# Side-chain requirements of a minibinder against a ProQ/FINO family protein

The target, a ProQ/FINO family protein from Ectothiorhodospira haloalkaliphila: MTQVPPLNARQRRIHARKQAIKWLKQRWPRVFAGQPVPLSLGANERILQARLEDPQAPPARSVKDALRWWVNQPPYLRRVAAGQPRRDLEGQEVEPVTSEHQAYARIRYREIKRRRDPEVATSGSS

The starting 73-residue minibinder: QEEEELAFLRSLDRREKRRLLRAMEQRFGASEFDEFFGLGEDEDEDAEEFIALVRAMFLANREKGKRVLAAMQ

A model of the two together, with the target as the first chain:
Amino acid sequence: MTQVPPLNARQRRIHARKQAIKWLKQRWPRVFAGQPVPLSLGANERILQARLEDPQAPPARSVKDALRWWVNQPPYLRRVAAGQPRRDLEGQEVEPVTSEHQAYARIRYREIKRRRDPEVATSGSS
Amino acid sequence: QEEEELAFLRSLDRREKRRLLRAMEQRFGASEFDEFFGLGEDEDEDAEEFIALVRAMFLANREKGKRVLAAMQ
């Protein structure tokens, strides 16, 4: 274990989000531990309800921040845009991704890739 | 038009953001809205991220977006 220097507010928020992501992966490994899969509609509400029953769960704010991050990461958006089936928290396919949601994901994916200036964008043909 | 929409979204105070989110929830569906926003309003949410999410939903379905904006008037 290494000592962590004092964190500023931004670093504390990122740290809390990382802890919440770790909790999600431990609690529901079938949908969080591997590559992202589109989540069933209503999964976020079930996660917050499960948080209330787990004394080790992160604060609600940290879980919300983690879920927002998770569903906005490029690999997740790409899978929604491709129309991969939505899975419940136990990993079962439960419903399709609608064309409206696929369009949303394509728009968000393009925007995030353009803004982030990732190595993928800089390592392209230029 | 895009700049006008952005300026409108930036001008919203906390109560107006809540109204917008409720209108979006009604037009796009609560479960669908939760997926895109990660469970709705966050008091300390980054304003640019909020705007980007709202714009993406409006672009994905212009008719629902128009109905949401009409409900804000």

The site on the target includes a helical stretch bearing Glu100, His101, Ala103, Tyr104, Ile107, Arg108, Glu111 and Arg115. Other helices contribute Asn44, Lys64 and Arg68, and loops supply Leu41 and Arg86. All structures and binding changes described here are computational predictions, not experimental observations. Each mutant is compared with the parent sequence, the best design at that point, and all mutations are in the binder.

## L53R

L53R is predicted to strengthen binding and enters the parent sequence. In the binder's fourth helix, Leu53 lay against target Arg108, whereas Arg53 sits near target Arg68. Like charges hardly explain a gain, but binder Asp42 also comes to rest against Arg68, which may help.

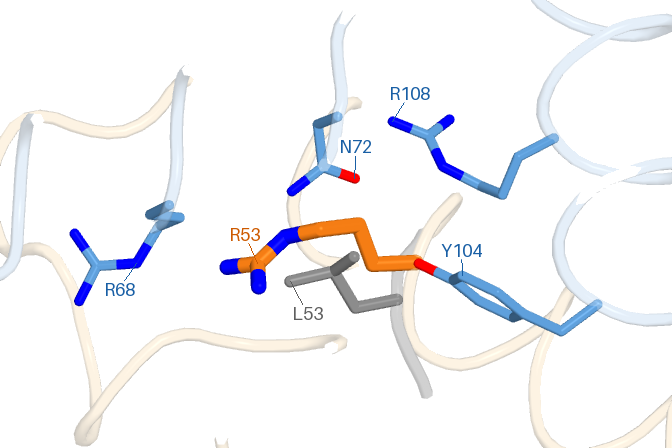
L53R with target Arg68, Asn72, Tyr104 and Arg108; the old side chain is gray, the new one orange and the target blue. The close-ups each come from a single predicted structure, whose polar contacts are dashed; the text counts only contacts that most of the models share.

## L39K

L39K leaves predicted binding about unchanged and is not retained. This loop residue keeps its contact with target Lys64 but trades Asn44 and Leu48 for a salt bridge to Glu45 and a backbone hydrogen bond to Arg68. The polar gains may simply offset the lost packing.

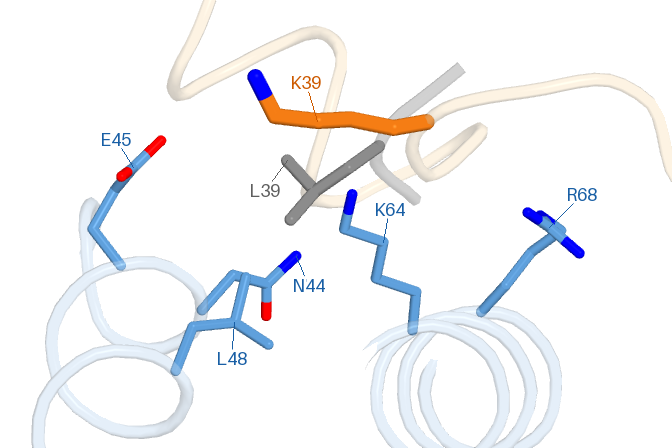
L39K with target Asn44, Glu45, Leu48, Lys64 and Arg68.

## D34Y and G40R

This pair outperforms the parent sequence in silico, and both mutations are carried forward. In the third helix, Tyr34 loses the contacts Asp34 made with target Asn44. In the following loop, Arg40 only grazes target Arg68, to which Gly40 made a backbone hydrogen bond. These losses do not explain the gain, although binder Phe28 newly meets target Glu100.

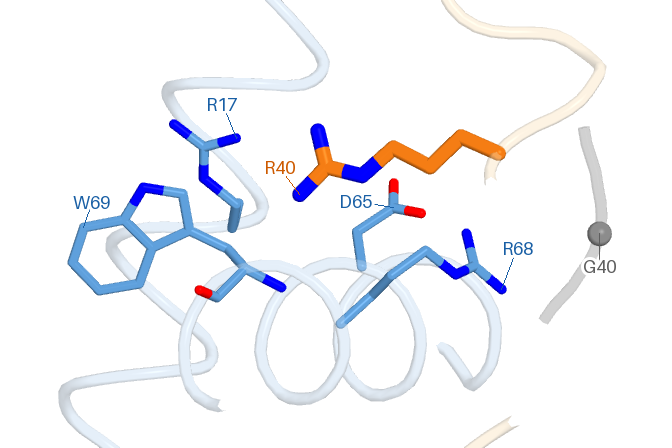
G40R with target Arg17, Asp65, Arg68 and Trp69, the old binder overlaid on the new pose.

## E32L, E35I and A60P

These mutations bring a large predicted loss, and the model cannot place the binder reliably. Glu32 lay against target Leu41 and His101, Ala60 against Ala103 and Tyr104, while Glu35 was peripheral. Proline could distort the end of the fourth helix, but its effect cannot be separated from the others.

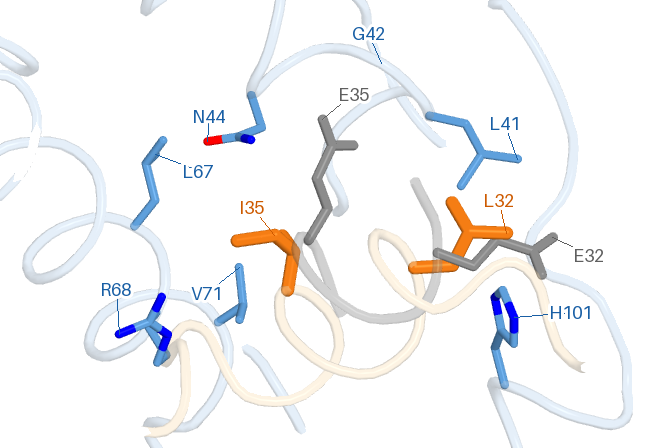
E35I and E32L overlaid on the earlier pose, near target Leu41, Arg68, Val71 and His101.

## R53E and N61L

The model makes this mutant far less likely to bind and finds no dependable pose. Arg53 had rested against target Arg108, and loop residue Asn61 against Glu100. An acid near arginine looks attractive, yet the pair fails; either that charge reversal or the nonpolar leucine beside Glu100 could be responsible.

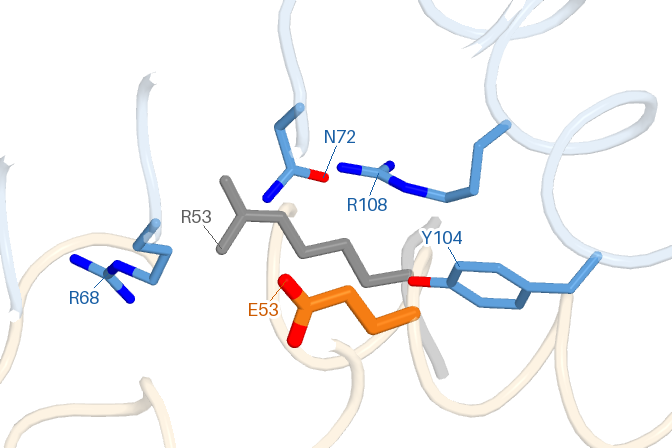
R53E with target Arg68, Asn72, Tyr104 and Arg108.

## E35A, F36G and E49D

Predicted binding holds roughly level, and the parent sequence stays. Position 35 remains peripheral, and Gly36 gives up the contact of Phe36 with target His101. The shorter Asp49 preserves both salt bridges to target Arg108 and Arg115, suggesting that charge matters more than length there.

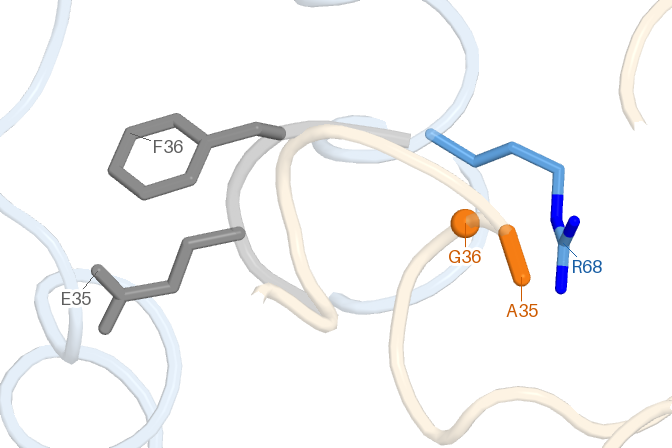
E35A and F36G with target Arg68, the old binder overlaid on the new pose.

## E35I, F37N and L59V

This mutant performs much like the parent sequence in silico and is set aside. Ile35 settles against target Leu41 and Asn44, and binder Glu32 gains a salt bridge to Arg86, but Asn37 loses the aromatic contact with Tyr104. Val59 still reaches target Ile107. The gains and losses may cancel.

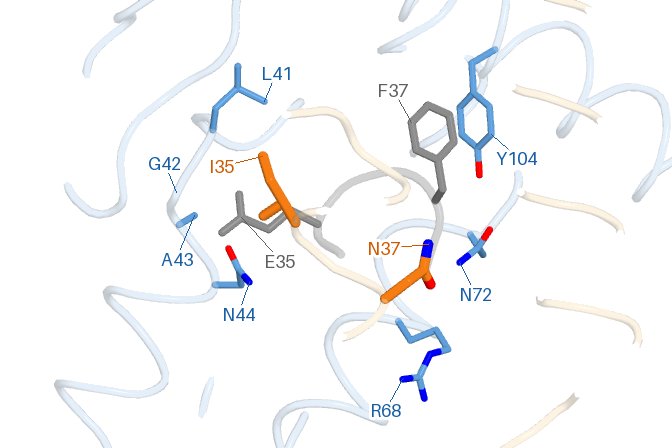
E35I and F37N near target Leu41, Asn44, Arg68 and Tyr104.

## E35Q and K64Y

The pair is predicted to impair binding severely. Gln35, like the glutamate before it, only brushes the target around Leu41. In the fifth helix, Tyr64 loses the salt bridge that binder Lys64 made to target Glu100. Since other replacements at 35 were tolerated, this lost charge pair is the likelier cause.

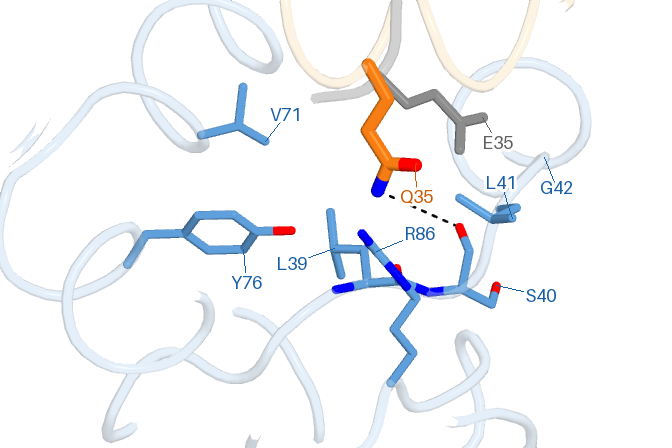
E35Q near target Leu41, Val71, Tyr76 and Arg86.

## F28V and E49I

A large predicted loss follows, with no trustworthy pose. Phe28, in the second helix, lay against target Glu100, and Glu49 bridged Arg108 and Arg115. Unlike aspartate, isoleucine cannot pair with these arginines, though the smaller Val28 may also contribute.

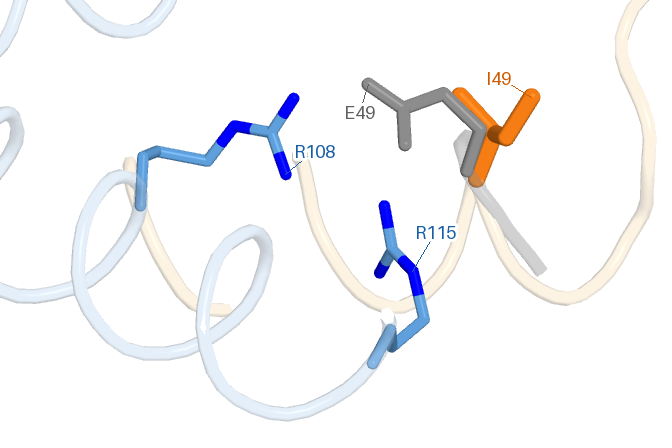
E49I overlaid on the earlier pose, with target Arg108 and Arg115.

## L39I, A52S and M57A

Together these are predicted to improve binding, and all three join the parent sequence. Ser52 hydrogen-bonds to target Arg108, which Ala52 only skimmed. Ala57 keeps the contact with Tyr104 using less bulk, while Ile39 goes from no stable contact to grazing Arg68. Binder Glu32 gains a hydrogen bond to His101 as Phe28 withdraws from Glu100. The new hydrogen bonds plausibly help, but no mutation is isolated.

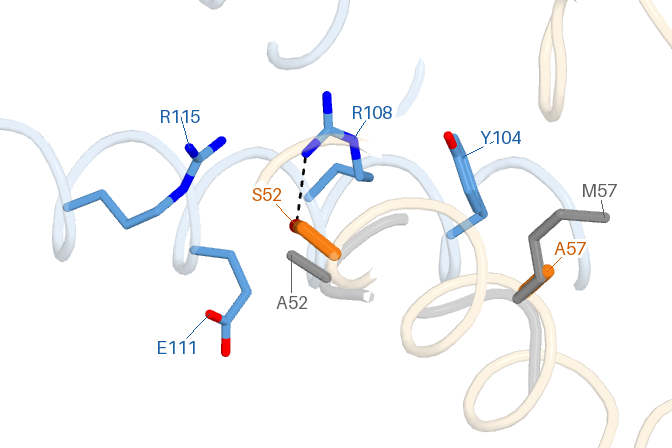
A52S and M57A with target Tyr104, Arg108, Glu111 and Arg115.

## E32K and R53K

This mutant underperforms badly in silico and cannot be placed with confidence. Glu32 had hydrogen-bonded to target His101, and Arg53 lay along Arg108. Lys32 might be expected to suit nearby target Glu100, but any such benefit evidently fails to cover the cost of the two replacements.

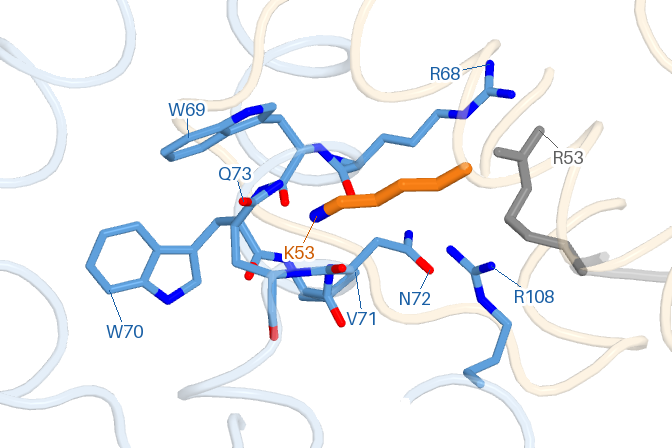
R53K overlaid on the earlier pose, near target Arg68, Asn72 and Arg108.

## F36L and A56E

Binding is predicted to weaken sharply, and the pose becomes uncertain. Phe36 contacted target His101 and Tyr104, while Ala56 nestled among Tyr104, Ile107 and Arg108. Because even glycine was tolerated at 36 in an earlier combination, forcing a larger, charged residue into position 56 is the more plausible problem.

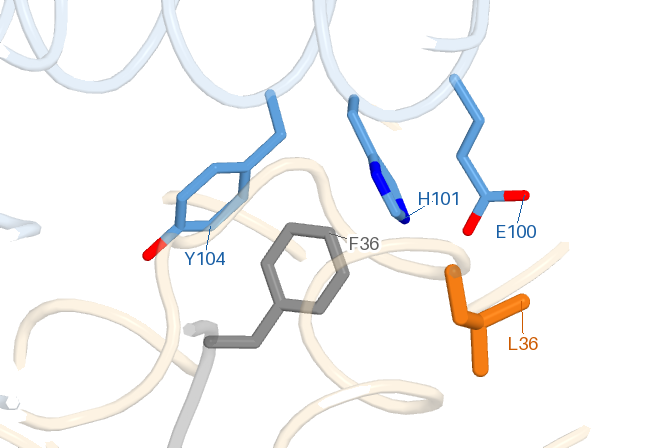
F36L overlaid on the earlier pose, with target Glu100, His101 and Tyr104.

## F28A and R53K

Here the predicted loss is large. Ala28 forfeits a faint contact with target Glu100, and Lys53 only brushes Tyr104 and Arg108. The binder shifts, pulling its Glu32 off target His101 and its Tyr34 off Asn44. Lysine may be a poor substitute for arginine's flat guanidinium group, although Ala28 could instead disturb the binder's fold.

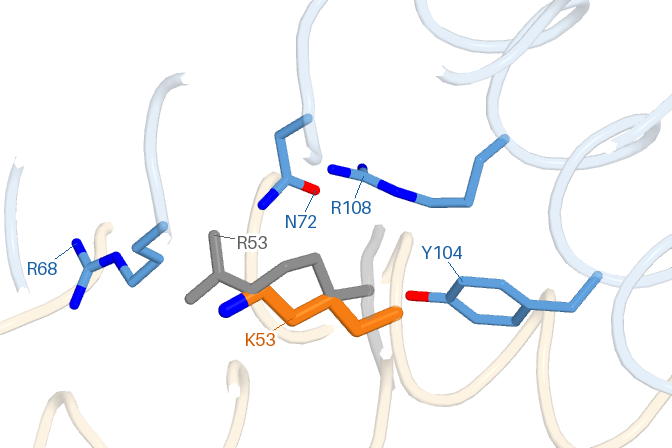
R53K with target Arg68, Asn72, Tyr104 and Arg108.

## E43A, A56F and L59I

By the model, this mutant is much less likely to bind, and no reliable pose emerges. Ala43 removes a loop salt bridge to target Arg13, and Ile59 reshapes the residue facing Ile107. Phe56 again enlarges the alanine beside target Tyr104, making crowding a reasonable but unproven explanation.

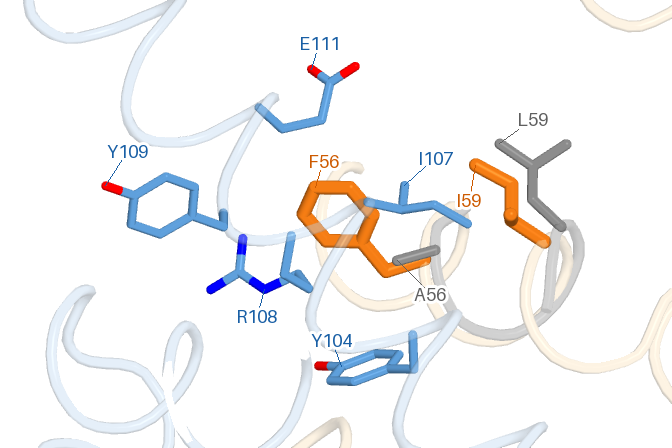
A56F and L59I overlaid on the earlier pose, near target Tyr104, Ile107 and Arg108.

## E32S

E32S alone is predicted to impair binding greatly, leaving the pose unresolved. Serine is probably too short to reproduce the packing and hydrogen bond of Glu32 with target His101. The glutamate thus appears valuable despite the like charge of target Glu100, and its removal may also explain the losses in mutants carrying Leu32 or Lys32.

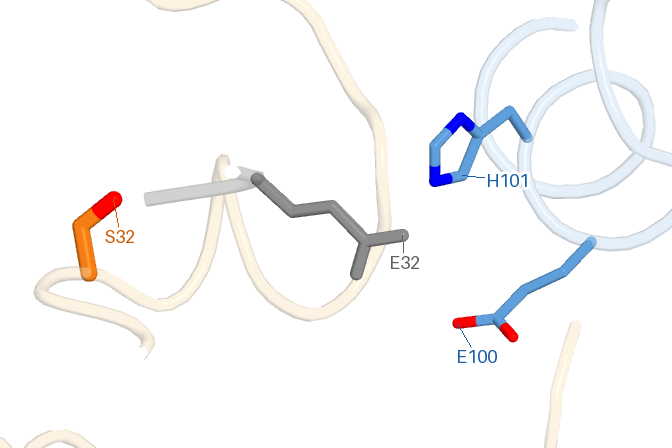
E32S overlaid on the earlier pose, with target Glu100 and His101.

## F36T and E43K

This combination falls far below the parent sequence in silico, without a credible pose. Thr36 removes the ring contacting target His101 and Tyr104, and its branched side chain suits a helix poorly. Lys43 puts a positive charge where glutamate paired with target Arg13. Either could be at fault.

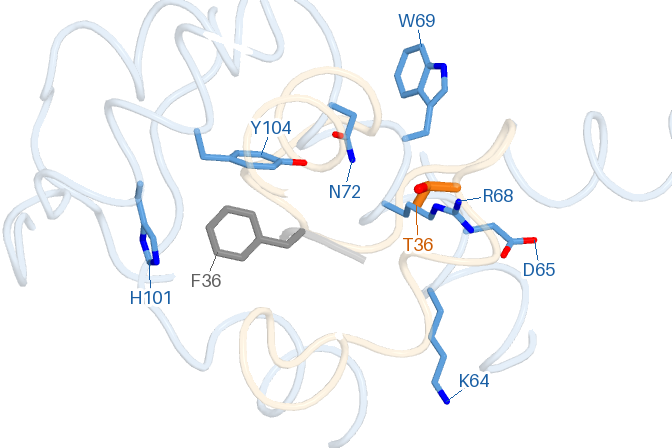
F36T overlaid on the earlier pose, near target Arg68, His101 and Tyr104.

## A57L

A57L is predicted to weaken binding. Leucine still contacts target Tyr104, so no lost interaction explains the result. With the earlier gain that included M57A, it suggests that a small residue lets the fourth helix sit better against the ring.

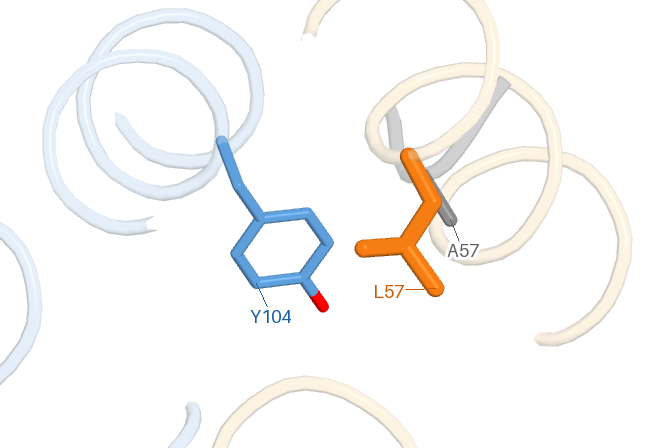
A57L with target Tyr104.

## E35R and E48M

The pair produces a steep predicted loss and no well-defined pose. In the current parent sequence, Glu35 forms a salt bridge to target Arg86, which Arg35 could repel. Met48 removes an acid at the fringe of target Arg115. Both make the binder less complementary to these basic residues.

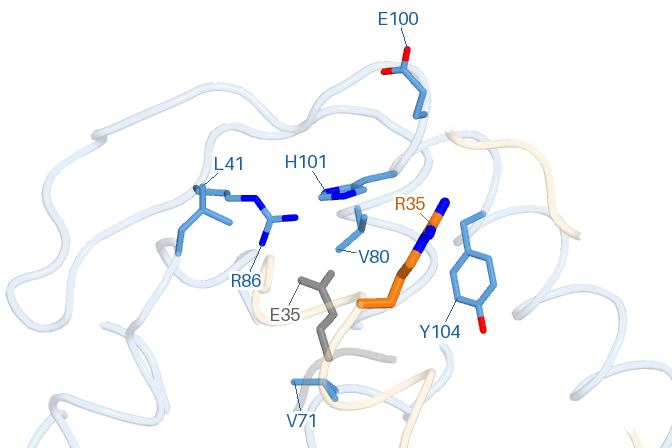
E35R near target Leu41, Val71, Val80 and Arg86.

## F36Y and E43F

Predicted binding scarcely moves, and the mutant is not adopted. Tyr36 retains target Tyr104 but loses His101, Phe43 abandons the salt bridge to Arg13, and binder Ser31 gains contact with Leu41. The Arg13 pairing therefore seems dispensable, at least in this combination.

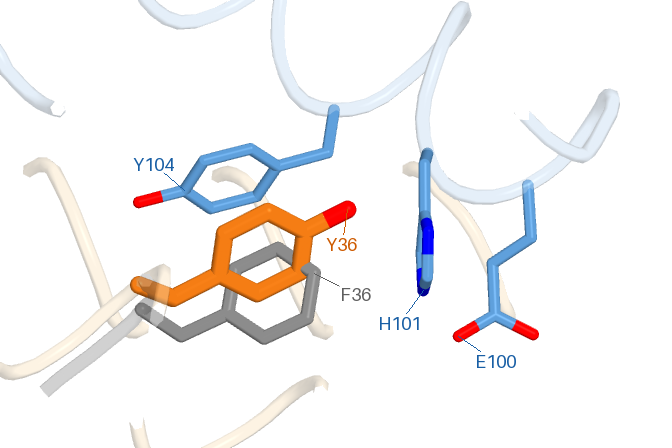
F36Y with target Glu100, His101 and Tyr104.

## The final design and what the target favors

The best design carries D34Y, L39I, G40R, A52S, L53R and M57A. It far outperforms the starting design in silico, and its interface is modelled with confidence.

Its sequence: QEEEELAFLRSLDRREKRRLLRAMEQRFGASEFYEFFGIREDEDEDAEEFISRVRAAFLANREKGKRVLAAMQ

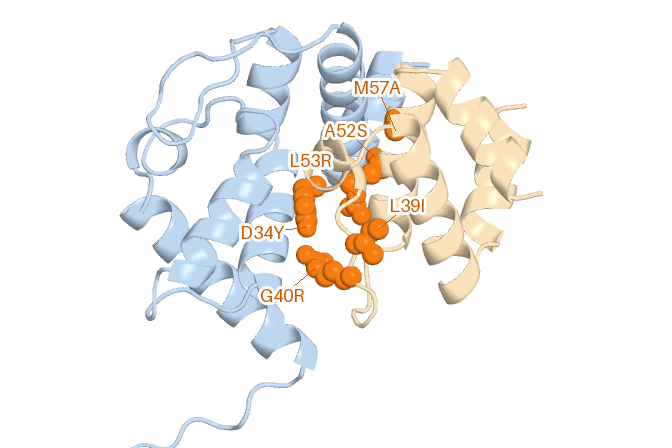
The final complex, with the target pale blue, the binder pale orange and the mutated side chains as orange spheres.

The predictions favor a binder whose fourth helix fits closely against target Tyr104, Ile107 and Arg108, with alanine at 56, 57 and 60 and an aliphatic residue at 59. Around this patch, they favor an acid at 49 for target Arg108 and Arg115, serine at 52 and arginine at 53 for Arg108, and lysine at 64 for Glu100. Binder Arg55 and Asn61 add polar contacts to target Glu111 and Glu100. Glutamate at 32, facing target His101, has direct support from a single mutation, as do Arg53 and Ala57; the other preferences rest on combined mutations or modelled contacts.

Binder positions 35, 36, 39 and 43 accept some variation. The model argues against replacing Glu32 or Arg53, adding bulk beside target Tyr104, introducing proline at 60, and placing positive charge at 35 or 43, opposite target Arg86 and Arg13.